The target is kinesin light chain from Rotaria, possibly a single domain of it.

Target sequence: MGDYSKALEFYEKSLKIKENALPSNHPSLANSYNNIGAVYNYMGDYSKALEFYEKSHKIYEKALPPNHPHLATSYNNIGQVYNNMGDYSKALEFYEKALSIWQKSLPPSHPHIQSVRNAIDNVRKKM

Starting minibinder sequence: SEEAARELLRIFSSYDGADELELEGFPDRIIALMEAGKLEEARRAIEERARASADDPERRAFYERLLRFVERRMQ

The two are predicted to dock like this:
Amino acid sequence: MGDYSKALEFYEKSLKIKENALPSNHPSLANSYNNIGAVYNYMGDYSKALEFYEKSHKIYEKALPPNHPHLATSYNNIGQVYNNMGDYSKALEFYEKALSIWQKSLPPSHPHIQSVRNAIDNVRKKM
Amino acid sequence: SEEAARELLRIFSSYDGADELELEGFPDRIIALMEAGKLEEARRAIEERARASADDPERRAFYERLLRFVERRMQ
């Protein structure tokens, strides 16, 4: 999907409906916030990307067990934004949080584990 | 509407929890299309995913419930 304005429009429209229909801690709201954050990250608006990813993460923290894979996905996404901003110290911090959870919740061969290990290695080379 | 969105989200939760791959913004897309009055487009998007799930009867039944939900609103 290459039309970021169109994607953002439909996510924001859906979000307003969900905010009126659901409790503020509902996981479906976290999914919407996460998707909006991803669009802003692709657009290069890292301040907005972090804002929405952090909203998503707060809901996941309240709604999910501490080792749930969605928490790791959330940390990984925040790490990607910091990497794109050039804040490699924070990128590493969040990637390592994601890896820690995925190692506890996923099989050792899972692509997420290898992907985040590669991301950590790349960030360390830039530091 | 809020009632329609609640019913749609109940259907999503009825399928063995929220599968990350199947919920990558799909409920948001369906809600947005229905609010824009694009019910036929919403129906086609659900059908496309139903066809991709041919080997999984539980997933197919889930998409059939979504189709019924949208189709009721087209009448």

All the structures and binding effects described here come from computation, and none has been measured.

Q: What does Asp28Asn, in the binder's third helix, do to the starting design?

A: It is predicted to be harmful. The replacement keeps the side chain's size and removes its negative charge. Neither design settles into a reliable position on the target, so no contact can be blamed, and the starting design remains the incumbent.

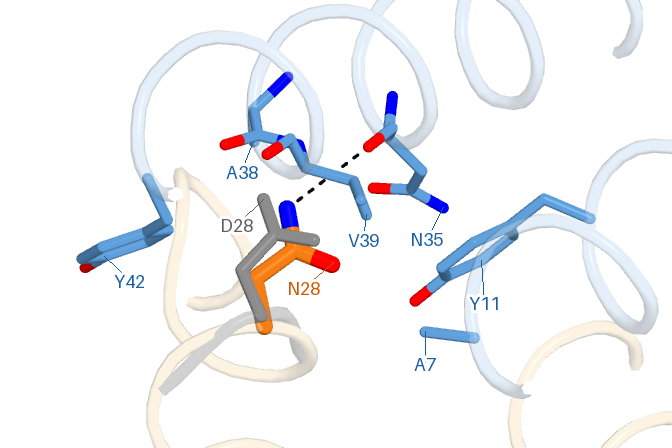
Asp28Asn near target Tyr11, Asn35 and Val39, with the old binder laid onto the new pose, the old side chain gray, the new one orange and target residues blue. In every panel, a dashed line is a polar contact in that particular model; the description keeps to bonds found in a majority of the models.

Q: What about three aromatic side chains at once, Glu20Trp/Arg29Tyr/Ala32Trp?

A: This variant is a poorer predicted binder. Large rings can bury a lot of surface, but they need a matching place to sit. With these in the binder's second and third helices, the docking is still uncertain.

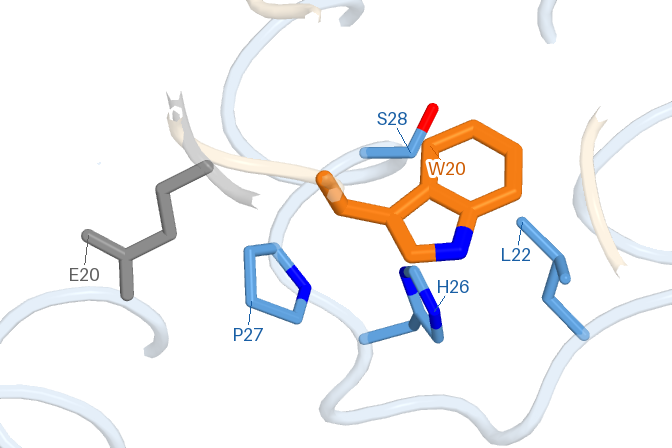
Glu20Trp near target Leu22, His26, Pro27 and Ser28, with the old binder laid onto the new pose.

Q: How does Glu2Ser/Leu9Met/Glu24Leu fare?

A: The combination is predicted to be harmful. It removes an acid from each of the binder's first two helices and makes position 9 more flexible. No dependable binding mode emerges, so the cause is unclear.

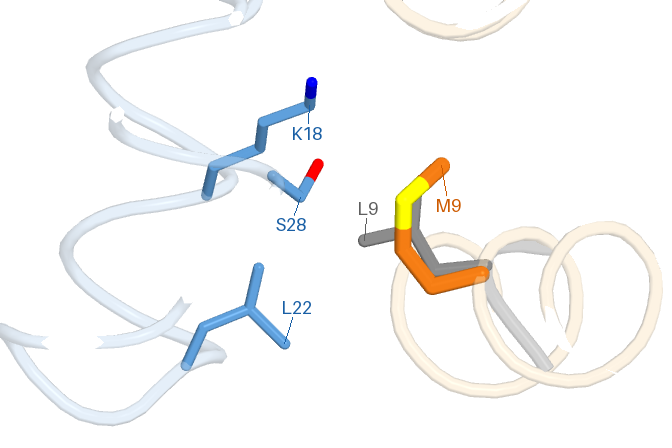
Leu9Met beside target Lys18, Leu22 and Ser28.

Q: And Leu9Phe/Ala36Ser?

A: The result is a poorer predicted binder. The binder's first helix gains a rigid ring and its third a small hydroxyl group, but there are no trustworthy contacts to compare.

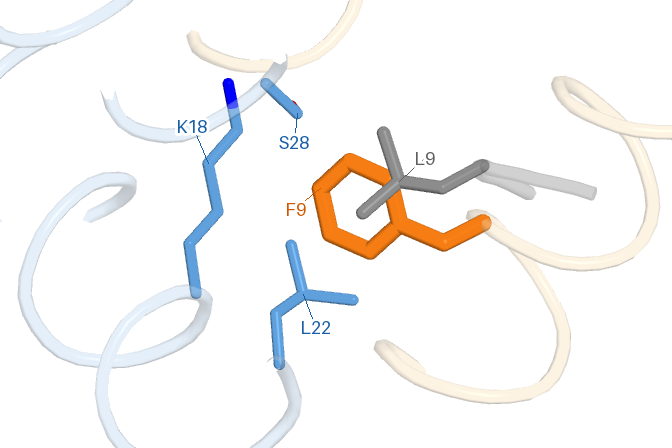
Leu9Phe beside target Lys18, Leu22 and Ser28.

Q: What follows from Ser1Ala/Glu20Val/Asp28Glu?

A: Together they are predicted to be harmful. Binder position 28 keeps its charge on a longer side chain, while the N-terminal residue and position 20 become nonpolar. The binder's placement stays in doubt, and the three effects cannot be separated.

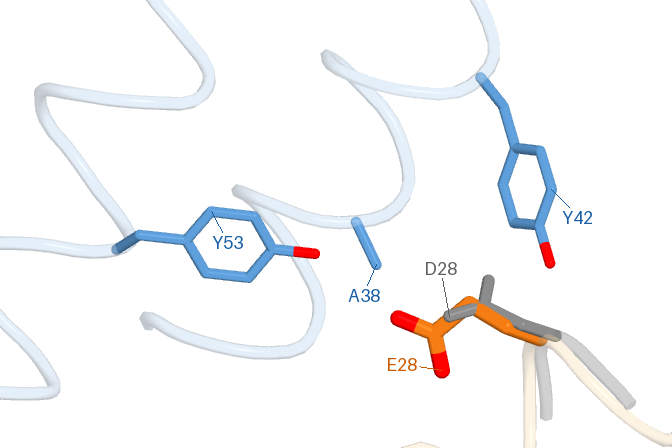
Asp28Glu near target Ala38, Tyr42 and Tyr53, with the old binder laid onto the new pose.

Q: Take Arg29Phe/Ile31Leu, both in the binder's third helix. What happens?

A: This makes a poorer predicted binder. One replacement trades a positive charge for a ring, and the other moves the branch point of a hydrophobic side chain. The complex remains too uncertain to show which matters.

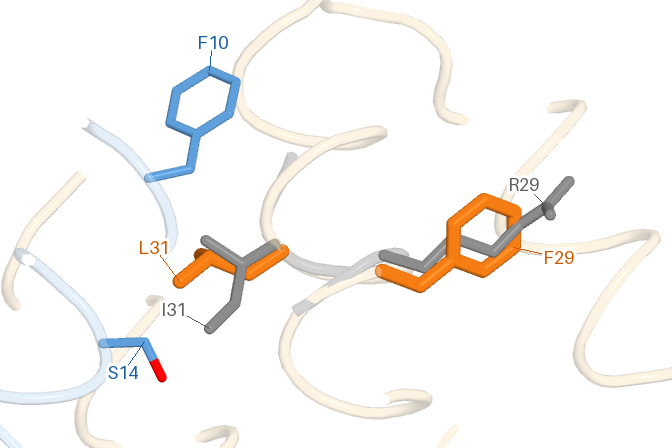
Arg29Phe/Ile31Leu near target Phe10 and Ser14, with the old binder laid onto the new pose.

Q: What if binder position 28 becomes aromatic, as in Asp28Tyr?

A: Tyrosine is predicted to be harmful. Like asparagine, it removes the charge, which hints that the acid is useful here. Without a reliable docking for either variant, that is only a guess.

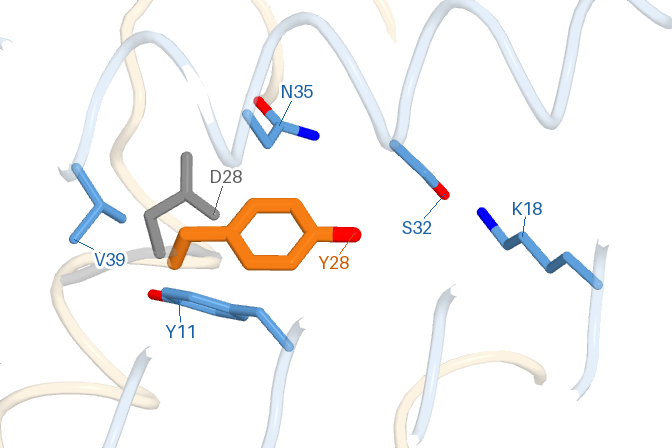
Asp28Tyr near target Tyr11, Lys18, Ser32 and Asn35, with the old binder laid onto the new pose.

Q: Where does Glu2Arg/Gly25Lys/Ile31Tyr lead?

A: It leads to a poorer predicted binder. The binder becomes more positive, loses a loop glycine and gains a ring in its third helix. No defined interface is available to explain the decline, and the starting design is still the incumbent.

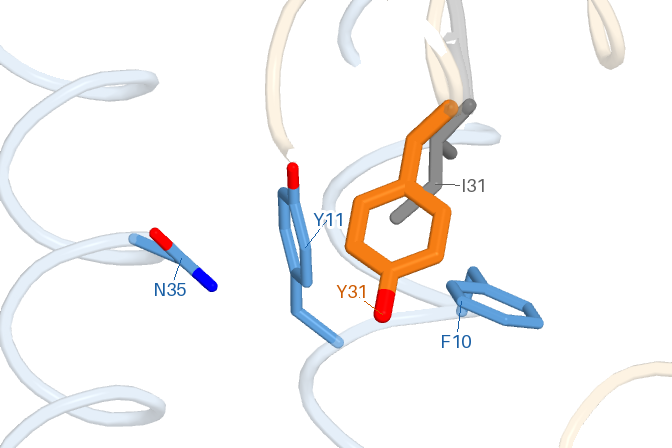
Ile31Tyr near target Phe10, Tyr11 and Asn35, with the old binder laid onto the new pose.

Q: What does Leu23Arg do in the binder's second helix?

A: It is predicted to be helpful, and the variant becomes the incumbent. With leucine the binder had no settled position, and with arginine it has one. Binder Arg23 rests against target His70 and makes a backbone hydrogen bond with target Asn35. A long side chain with a polar tip plausibly suits this polar patch better than leucine does.

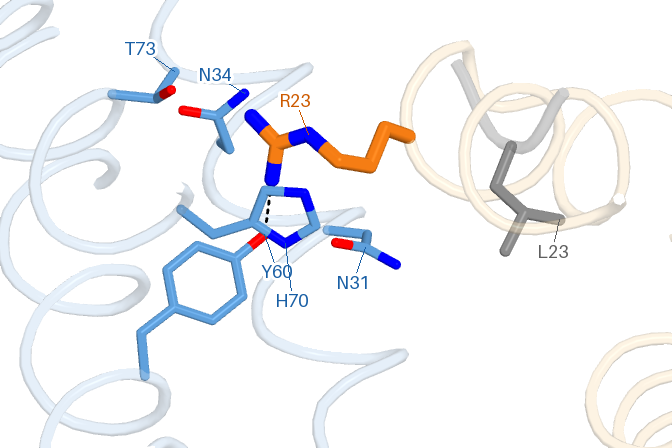
Leu23Arg among target Asn31, Asn34, Tyr60, His70 and Thr73.

Q: With Arg23 in place, what comes of Ser13Leu in the binder's first helix?

A: A better predicted binder results, and it takes over as incumbent. The serine had no consistent contact, whereas the leucine grazes target Leu22, His26 and Ser28.

Other contacts shift too. Binder Glu2 leaves target Asn20 and Ala21 and joins binder Ala5 against target Ile17. Binder Arg6 loses its hydrogen bond to the backbone of target Ala21, and binder Glu22 gains a salt bridge with target Lys18. The benefit may owe as much to this reseating as to the leucine's own light touch.

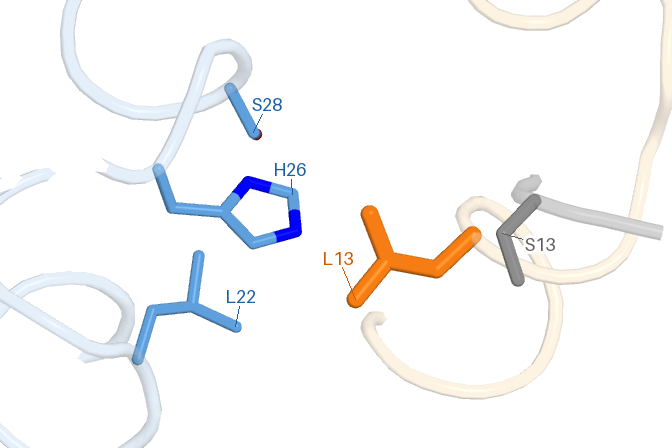
Ser13Leu beside target Leu22, His26 and Ser28, with the old binder laid onto the new pose.

Q: Does the hydroxyl removed by Tyr15Phe matter?

A: Its removal is predicted to be harmful, so the tyrosine stays. Neither ring in this binder loop keeps contact with the target, and the interface offers no explanation. The hydroxyl might support the binder's own structure.

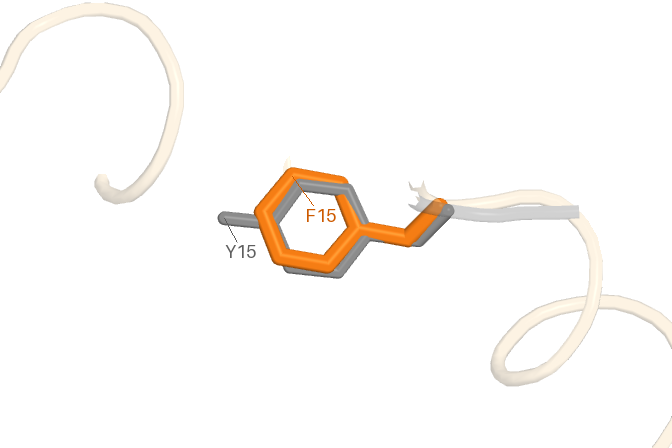
Tyr15Phe, with no target residue close enough to be drawn.

Q: How does Asp16Pro/Ala36Glu compare with the incumbent?

A: The pair is predicted to be helpful, and both replacements are kept. In the binder's third helix, Ala36 only brushed target Lys13, while the longer, negative Glu36 lies against that lysine and forms a salt bridge with it. Binder position 16 stays clear of the target, though proline may stiffen its loop. Either replacement could be responsible.

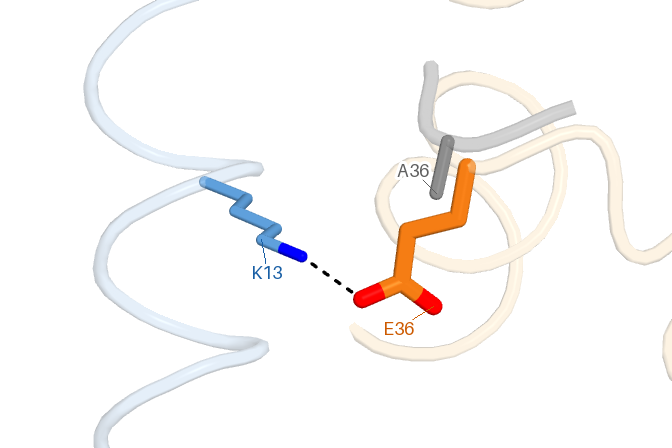
Ala36Glu beside target Lys13.

Q: What is the effect of Glu22Leu in the binder's second helix?

A: It is predicted to be very harmful. Binder Glu22 pairs with the charge of target Lys18, lies against and hydrogen-bonds to target Ser28 and Asn31, and makes a backbone hydrogen bond with target Asn35. Leucine's side chain can supply neither charge nor hydrogen bonds, and the binder no longer docks reliably. The glutamate appears to be an anchor, and it stays.

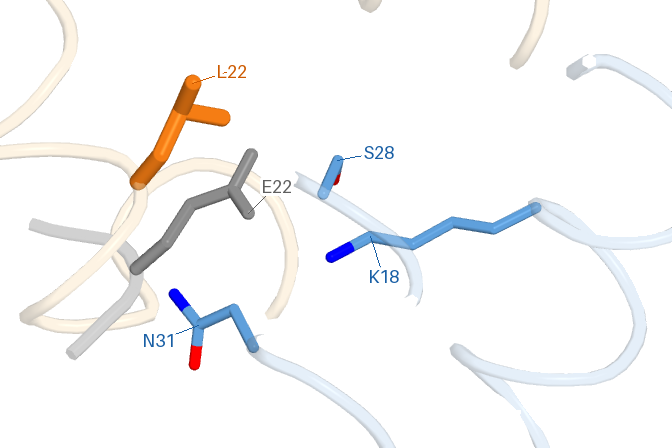
Glu22Leu beside target Lys18, Ser28 and Asn31.

Q: What about polar side chains at positions 22 and 28, in Glu22His/Asp28Ser?

A: This is a far poorer predicted binder, and it is set aside. In the incumbent, binder Asp28 sits against target Tyr11 and Ser14, hydrogen-bonds to target Ser14 and Ser32, and shares target Lys18 with binder Glu22 as a salt-bridge partner.

Histidine and serine can form hydrogen bonds, but neither is negatively charged, and the defined docking disappears. Leaving the lysine without its acids is a likely cause. Since replacing Glu22 alone can undo the docking, the cost of losing Asp28 is not established.

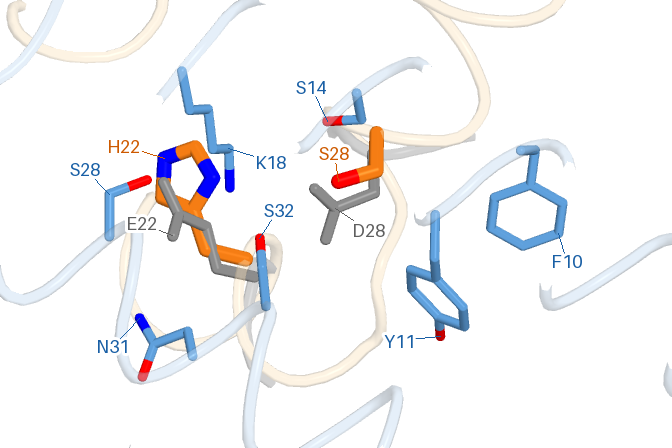
Glu22His/Asp28Ser near target Tyr11, Ser14, Lys18, Ser28, Asn31 and Ser32, with the variant laid onto the earlier design's pose.

Q: What does Arg29Phe do on its own?

A: It is predicted to be harmless but brings no real gain, so the incumbent keeps its arginine. Both side chains lie against target Phe10, suggesting that arginine's long stem serves about as well as a ring. The variant also brings binder Glu36 near the like-charged target Glu9, which could offset any benefit.

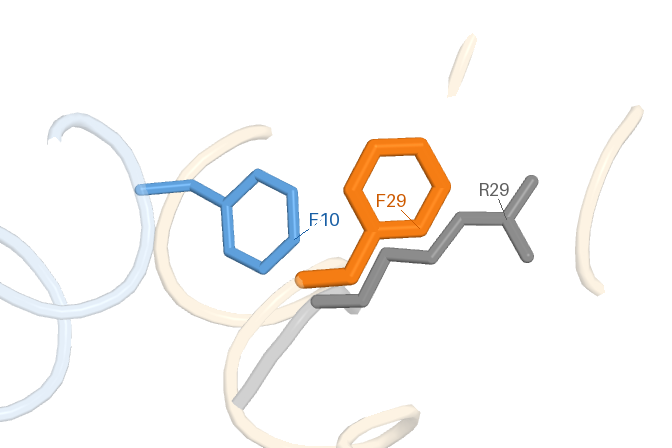
Arg29Phe beside target Phe10.

Q: What happens with Ile11Leu/Ser14Ala/Glu35Ala?

A: They give a better predicted binder and are all carried forward. Binder positions 11 and 14, in the first helix, have no lasting target contact before or after. In the third helix, binder Glu35 skimmed target Lys13 and Ile17, and the alanine skims only Ile17.

These contacts do little to explain the gain. All three new residues favor helices, and an acid is removed from beside a hydrophobic side chain, but no single replacement can be credited.

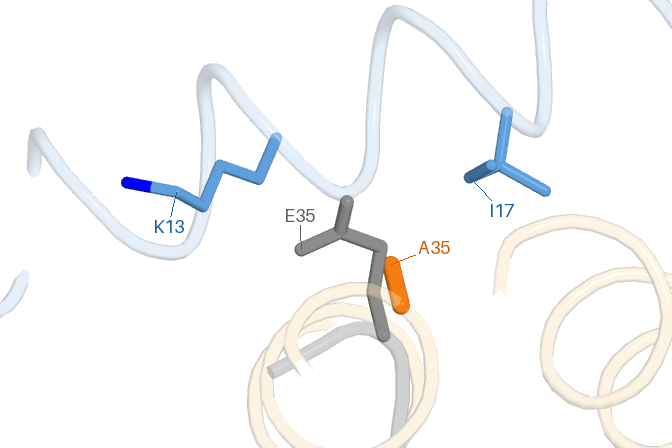
Glu35Ala beside target Lys13 and Ile17.

Q: How does the design respond to Leu13Asn/Gly25Val?

A: The pair is predicted to be very harmful, and the incumbent stands. Binder Asn13 grazes the same target residues that the leucine did. In the loop after the binder's second helix, Gly25 lightly touched target Phe10, Tyr11 and Asn35, whereas valine presses against target Ala7, Phe10 and Tyr11. Binder Ala32 also comes to rest on target Lys13.

Meanwhile binder Asp19 loses its hydrogen bonds to target Asn31 and His70, and binder Glu22 loses its salt bridge with target Lys18. Valine's bulk may lever the second helix out of place, although the asparagine could share the blame. Here, added packing does not appear to make up for lost polar contacts.

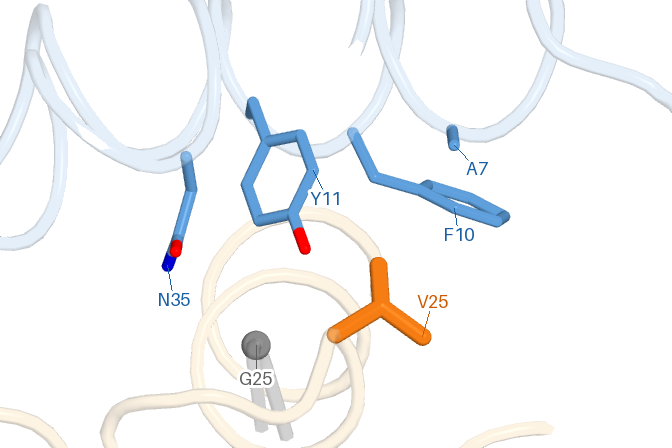
Gly25Val against target Ala7, Phe10, Tyr11 and Asn35.

Q: And what of Ala18Gly/Pro27Ala, in the binder's second and third helices?

A: This variant is a better predicted binder and replaces the incumbent. Neither position holds a contact with the target before or after, so the effect is probably indirect. Both replacements give the backbone more freedom, which may let the helices adjust.

Binder Arg23 now lies against target Asn31 and hydrogen-bonds to target Tyr60, and binder Ala32 meets target Lys13. In exchange, binder Asp28 leaves target Phe10, and binder Glu36 loses its salt bridge with target Lys13 while still touching it.

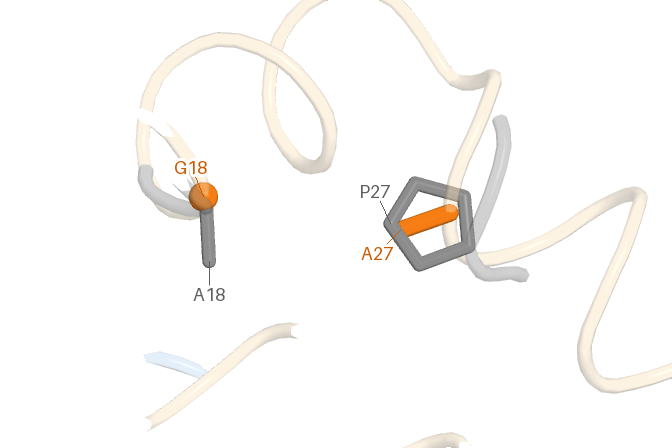
Ala18Gly/Pro27Ala, with no target residue close enough to be drawn.

That variant is the best overall, a far better predicted binder than the start, with a confidently modelled interface. It carries Ile11Leu/Ser13Leu/Ser14Ala/Asp16Pro/Ala18Gly/Leu23Arg/Pro27Ala/Glu35Ala/Ala36Glu.

Final sequence: SEEAARELLRLFLAYPGGDELEREGFADRIIALMAEGKLEEARRAIEERARASADDPERRAFYERLLRFVERRMQ

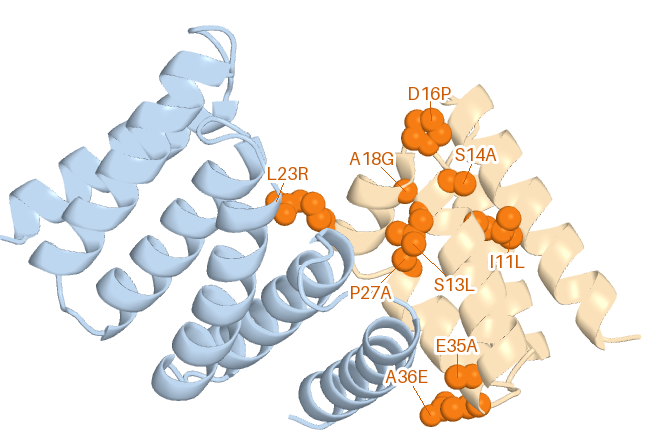
The whole final complex, with the target pale blue, the binder pale orange and the side chains that differ from the start as orange spheres.

Q: What does this target want from a binder?

A: The predictions favor a polar center. Acids at binder positions 22 and 28 pair with target Lys18, the former also hydrogen-bonding to target Ser28 and Asn31, the latter to target Ser14 and Ser32. The evidence is firmest for Glu22. Nearby, binder Asp19 bonds to target Asn31 and His70, while the long, polar Arg23 lies against both and reaches target Tyr60.

Around that center, the models favor moderate packing. In the binder's first helix, Glu2 and Ala5 meet target Ile17, Arg6 meets target Ala21, Leu9 meets target Lys18 and Leu22, and Leu13 meets target His26. In the third helix, arginine or phenylalanine at position 29 covers target Phe10. Binder Ile31, the small Ala32 and Ala35, and Glu36 together lie along target Phe10, Lys13, Ser14 and Ile17, with no need for a salt bridge from Glu36.

The predictions argue against removing the acids around target Lys18, returning to leucine at binder position 23, or dropping the hydroxyl of binder Tyr15. More tentatively, they favor keeping binder position 25 small and position 13 hydrophobic, and avoiding added bulk that disturbs the polar center.